User: The target is a rhodanese domain-containing protein from Eubacteriales.

Target sequence: MKLLLKKYLIKYEDIKDEITVDVRTKEQYSENNVFKYNIPIMTKEEHDFLHRHLFWAEVIVIYGMIKNIKEITKDLIRVSHNKTKALIIGCSKGRLRSPTMWAYAKLIGINAKVLENGILGIKKY

Starting nanobody, numbered sequentially like the target: QVQLQESGGGLVQAGGSLRLTCALSERTSSIFAAGWFRQPPGKEREFVASLSWSGGSTHYTDSVKGRFTISRDNAENTLYLQMNSLKTEDTAVYYCAALAPGSPSKPGLDVYWGQGTQVTVSS

Backbone model:
């Protein structure tokens, strides 16, 4: 995954007309909503469980996406205008949730990139 | 929902080997990951090794790399820890654990633990 992801990273300053999708929890998005859409991979409860059990973080993130797959798929198709618009996918640090969502978007035929260093890495003036 | 029973612990001299076994009472299709943890005397429980159930990828704490091997047997619903070149610092109660769905009344994931098996490595 890391080697395949490398060429799909994008810096915040390089985003132009792509549609931005925040895959953090609804609660995280409500606190900081720089991106246009929120499509959470997991609930707050699932995210809290992940932090208690970091040894299995990848498995926990995949479980959350599979559990929510119907709603995630519907929302990805909607925000990409039936797969015709490119997406920029971001999470807090860009290390787990956004690469996981990117892999799924690619699997279902949506052109997508991942925000390098995540939403928390965006510089502010 | 998932019950785990460890066996295979015991007393062994340094440099020796033991194989720990963890019997799982539920079908393996409901388990997402499993692993081994240990609690040395007077210390907190620490991670030893883990295995993802579908992909078979493994992870080890640094102090056991090259000496311990985690594996599983699909046919017998069993998780193993092969421990070679044992050292006195490996003395601990060893626990197996599984990441699996919670009860129907508490949806989501949960971690299920065995009761533990003692491993004592003498010099």
């Amino acid at each position: 995954m890391k080697l395949l992801l490398k060429k799909y990273l994008i810096k915040y300053e390089d985003i132009k007309d792509e549609i931005t999708v925040d895959v953090r929890t609804k609660e995280q998005y409500s606190e900081n909503n720089v991106f246009k859409y929120n499509i959470p991979i997991m609930t707050k409860e699932e995210h809290d469980f992940l932090h208690r059990h970091l040894f299995w973080a990848e498995v926990i993130v995949i479980y959350g996406m599979i559990k929510n797959i119907k709603e995630i798929t519907k929302d990805l198709i909607r925000v990409s205008h039936n797969k015709t618009k490119a997406l920029i996918i971001g999470c807090s640090k860009g290390r787990l949730r956004s690469p996981t969502m990117w892999a799924y978007a690619k699997l279902i035929g949506i052109n997508a990139k991942v925000l390098e260093n995540g939403i928390l890495g965006i510089k502010k003036y | 929902q998932v019950q785990l029973q460890e066996s295979g612990g015991g007393l062994v001299q340094a440099g020796g080997s033991l194989r720990l076994t963890c019997a799982l009472s539920e079908r393996t299709s409901s388990i997402f990951a499993a692993g081994w943890f240990r609690q040395p005397p007077g210390k907190e429980r620490e991670f030893v090794a883990s295995l993802s159930w579908s992909g078979g990828s493994t992870h080890y704490t640094d102090s056991v790399k090259g000496r311990f091997t985690i594996s599983r047997d699909n046919a017998e619903n069993t998780l193993y820890l092969q421990m070679n070149s044992l050292k006195t610092e490996d003395t601990a109660v060893y626990y197996c654990a599984a990441l699996a769905p919670g009860s129907p009344s508490k949806p989501g994931l949960d971690v299920y633990w065995g009761q533990g098996t003692q491993v004592t490595v003498s010099s």

Reply: All structures and binding changes here are computed predictions, not measurements.

User: Is the binder substitution L99N a gain, a loss or neutral for binding?

Reply: A large predicted loss. In the starting design, our baseline, L99 in CDR3 rests against the target's F49, W56 and V59. With asparagine, no reliable bound arrangement emerges. The two side chains are similar in size, so the likely problem is a polar amide among hydrophobic neighbors.

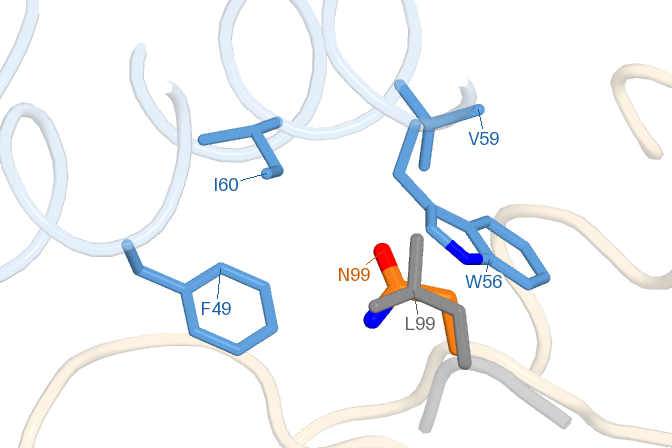
L99N beside target F49, W56, V59 and I60, with the old side chain gray, the new one orange and target residues blue. These views use one predicted model apiece and draw its polar contacts as dashes; some don't hold up in repeat predictions, and the text doesn't count them.

User: Compared with the baseline, does F32Y with V111L improve binding?

Reply: No, predicted binding declines sharply. F32 in CDR1 contacts target V59 and Y63, while V111 in CDR3 meets target F49, H53 and W56. The variant cannot be placed with confidence. Either the added hydroxyl or the longer aliphatic side chain could disturb the fit.

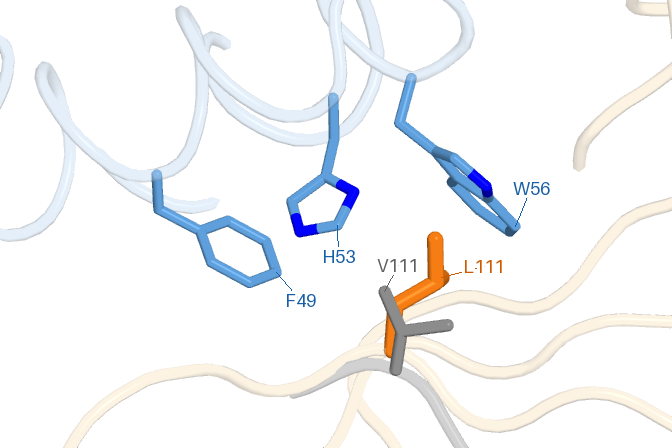
V111L with target F49, H53 and W56.

User: Does F32K with V111N give better affinity than the baseline has?

Reply: No, much poorer predicted affinity, and no dependable pose. The same two hydrophobic contact residues become charged and polar. Burying such groups against the target's rings probably costs too much, though their effects cannot be separated.

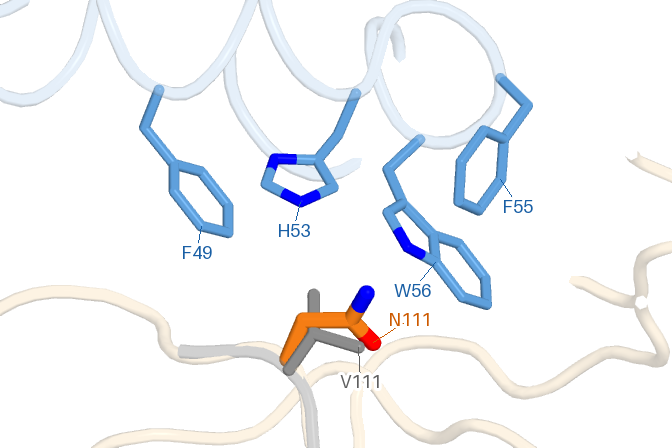
V111N with target F49, H53, F55 and W56.

User: How would you label F32L, H59V and A98S together: gain, loss or neutral?

Reply: A predicted gain, and this becomes the baseline. L32 keeps phenylalanine's contacts with target V59 and Y63, and the binder's P101 now also reaches Y63. The binder's own position 59, in CDR2, makes no consistent contact before or after, and position 98 in CDR3 still only grazes target W56. A smaller residue at 32 may let CDR3 settle closer, but no substitution can be credited individually.

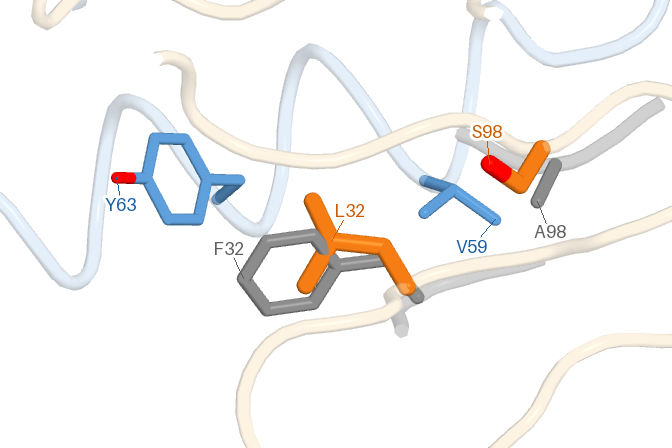
F32L and A98S with target V59 and Y63.

User: Does G35H improve binding over this baseline?

Reply: No, modelled binding falls steeply. G35 in CDR1 lies just within reach of target W56, and with histidine there is no convincing complex. Glycine has no side chain, so it plausibly leaves room that the tryptophan needs.

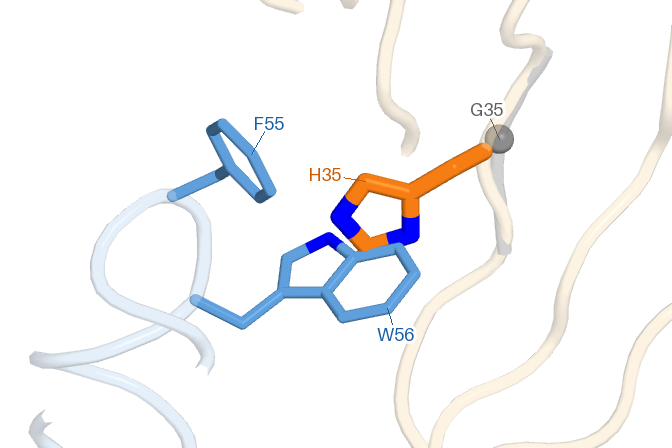
G35H laid onto the earlier design's pose, with target F55 and W56.

User: Is affinity better with S50R and L109D?

Reply: No, predicted affinity is poorer. S50 in CDR2 sits against target W56, and L109 in CDR3 covers target F49, I60 and Y63. The variant's placement is uncertain. Arginine may crowd the tryptophan, while aspartate would bring a charge to a hydrophobic patch.

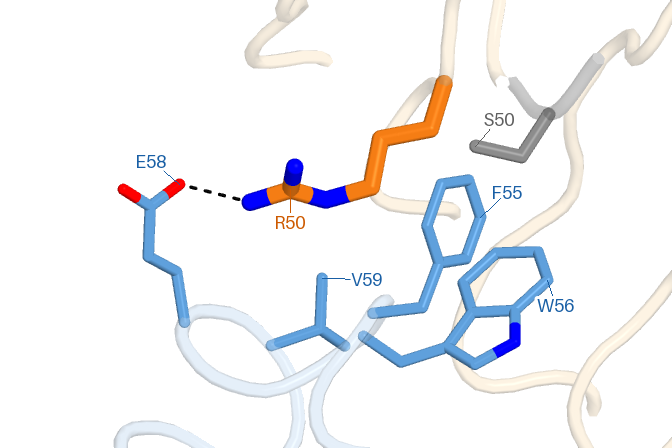
S50R with target F55, W56, E58 and V59.

User: Is D110S a gain, a loss or neutral?

Reply: Neutral in the prediction, so the baseline keeps D110. Aspartate and serine at this CDR3 position both just brush target F49, which suggests that the negative charge matters little.

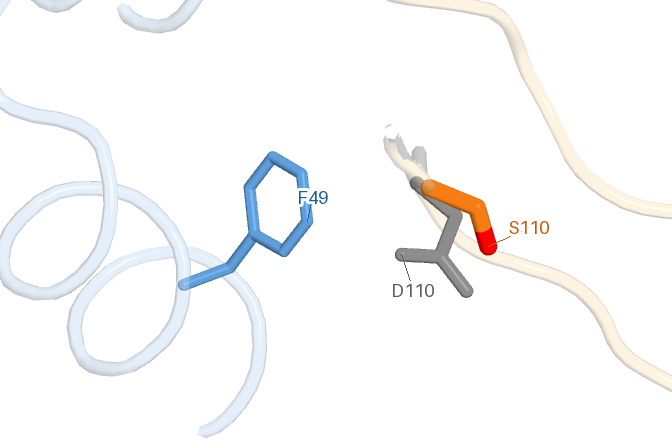
D110S with target F49.

User: Does the design with S103R and D110Y bind better than the baseline?

Reply: Yes, predicted binding improves, and both substitutions are carried forward. Position 103 in CDR3 has no lasting contact as serine or arginine, and Y110 only skims target F49, as aspartate does. The contacts do not explain this gain.

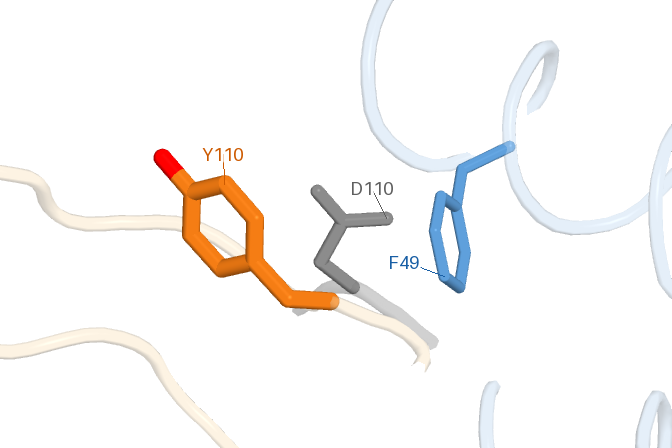
D110Y with target F49.

User: Does S50G give the binder better affinity?

Reply: No, far poorer computed affinity. Glycine removes the small side chain lying against target W56, and the binder no longer finds a well-defined position. The lost contact or a more flexible backbone could be responsible.

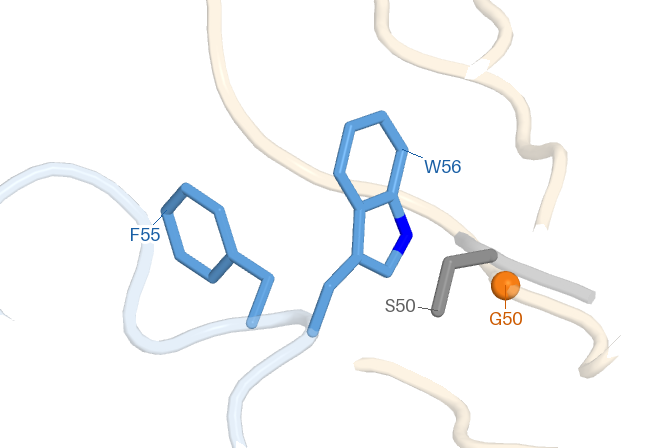
S50G with target F55 and W56.

User: Gain, loss or neutral for L109Y?

Reply: A predicted gain, making this the baseline. Tyrosine retains leucine's contacts with target F49, I60 and Y63 and adds E46. Its ring probably covers more of the patch, with a hydroxyl suited to the polar edge. Elsewhere, binder S50 switches from packing against target W56 to hydrogen bonding with it, and binder V111 loses contact with target H53.

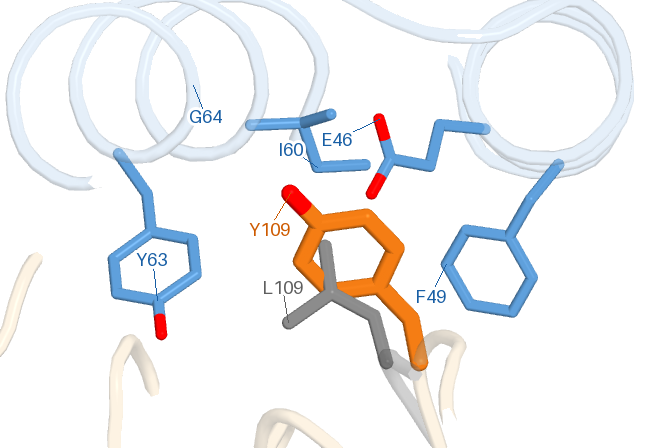
L109Y with target E46, F49, I60, Y63 and G64.

User: Against that baseline, do L99Y and P101Y improve binding?

Reply: No, binding is predicted to decline greatly. In CDR3, L99 touches target F49 and W56, and P101 touches target Y63. The double tyrosine variant has no trustworthy pose. A ring may be too bulky at 99, or losing proline may loosen the loop.

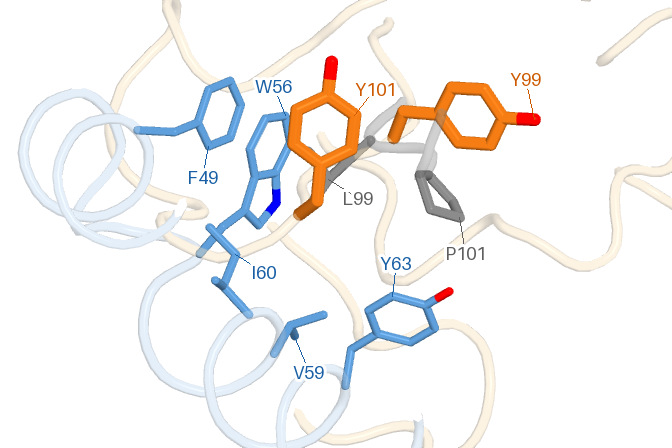
L99Y and P101Y laid onto the earlier design's pose, with target F49, W56, V59, I60 and Y63.

User: Does L32W give better affinity than the baseline?

Reply: No, expected affinity is much poorer. L32 leans on target Y63, whereas the tryptophan variant cannot be reliably positioned. Both phenylalanine and leucine fit here, so the larger double ring probably exceeds the available space.

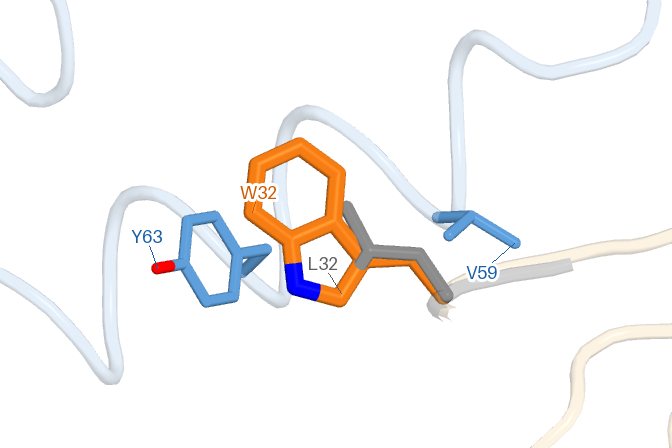
L32W laid onto the earlier design's pose, with target V59 and Y63.

User: Which label fits L32Y with P101M: gain, loss or neutral?

Reply: A large modelled loss. L32 and P101 both contact target Y63, and replacing them leaves no clear binding mode. Tyrosine at 32 may fit badly, or flexible methionine may fail to hold the loop as proline does. Neither is tested alone.

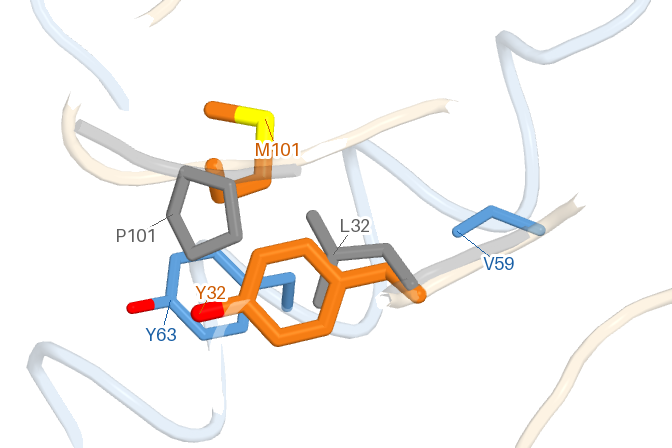
L32Y and P101M laid onto the earlier design's pose, with target V59 and Y63.

User: Is binding improved by S98D?

Reply: No, predicted binding drops markedly. S98 has only a glancing contact with target W56, and aspartate makes no stable contact at all. That small difference hardly explains the result, although a charge at the base of CDR3 might disturb the loop.

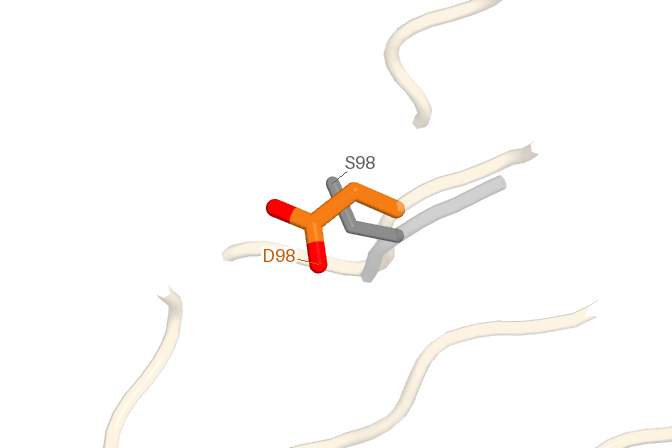
S98D, with no target residue close enough to be drawn.

User: Do S57A, L99Q and Y109F together give better affinity?

Reply: No, far poorer predicted affinity. In the baseline, S57 in CDR2 grazes target E58, L99 meets target F49 and W56, and Y109 spans target E46, F49, I60 and Y63. The variant yields no credible complex. Polar glutamine at 99 is a reasonable suspect given L99N, but the other substitutions may contribute.

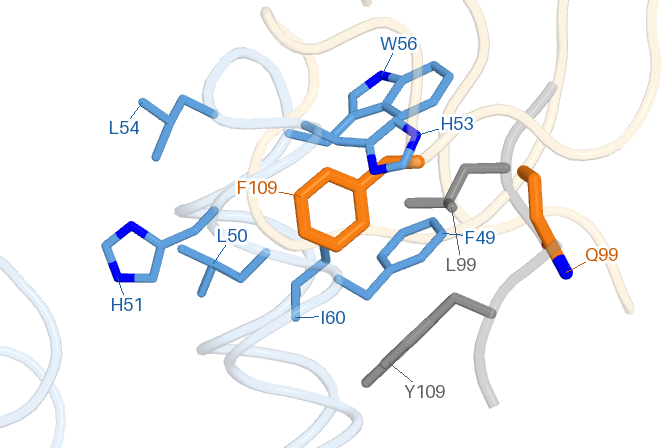
Y109F and L99Q laid onto the earlier design's pose, with target residues including F49, H53, W56 and I60.

User: Are S50P, Y109F and Y110L together a gain, a loss or neutral?

Reply: A large predicted loss. Proline at 50 gives up the hydrogen bond to target W56 and lies against target F55 instead. F109 keeps all of tyrosine's partners, while L110 loses the faint contact with target F49. Binder P107 picks up target E45, but binder V111 loses target W56. A poorer hold on that tryptophan is a plausible cause, though no substitution is isolated.

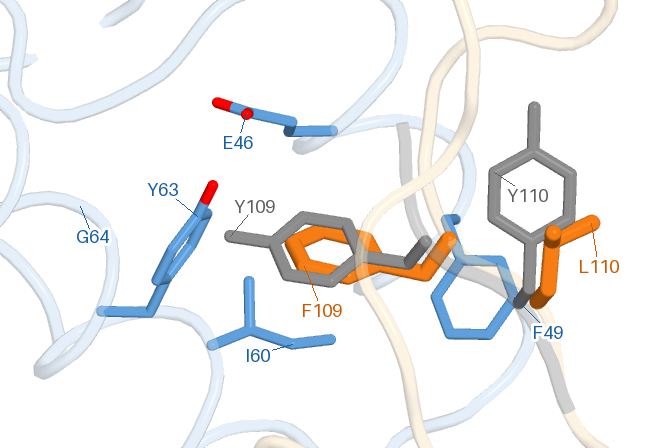
Y109F and Y110L with target E46, F49, I60, Y63 and G64.

User: Which design is best overall?

Reply: The one carrying F32L, H59V, A98S, S103R, L109Y and D110Y. It is predicted to bind far better than the starting nanobody, with moderate confidence in its interface.

Its sequence: QVQLQESGGGLVQAGGSLRLTCALSERTSSILAAGWFRQPPGKEREFVASLSWSGGSTVYTDSVKGRFTISRDNAENTLYLQMNSLKTEDTAVYYCASLAPGRPSKPGYYVYWGQGTQVTVSS

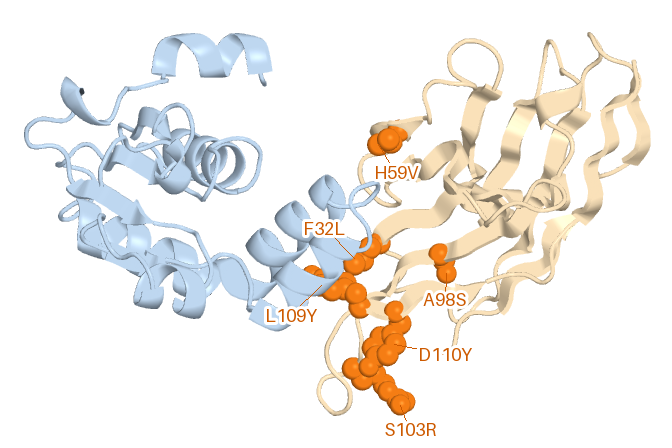
The whole final complex, with the target pale blue, the binder pale orange and side chains that differ from the start as orange spheres.

User: What does this target want from a binder?

Reply: The predictions favor a close hydrophobic fit around the target's F49, F55, W56, V59, I60 and Y63. The binder surrounds target W56 with A33, F37, L99 and V111 and hydrogen bonds to it through S50, while its framework residues F37 and F47 cover target F55. Binder L32, P101 and Y109 meet target Y63.

On the binder, the favored choices are glycine at 35, serine at 50, leucine at 99 and tyrosine at 109, the only substitution to give a predicted gain alone. A medium-sized hydrophobic residue at 32, proline at 101 and valine at 111 also look preferable, though that evidence comes mostly from combined substitutions.

The predictions argue against polar or charged replacements for the hydrophobic contact residues, aspartate at 98, and bulky additions such as tryptophan at 32 or histidine at 35.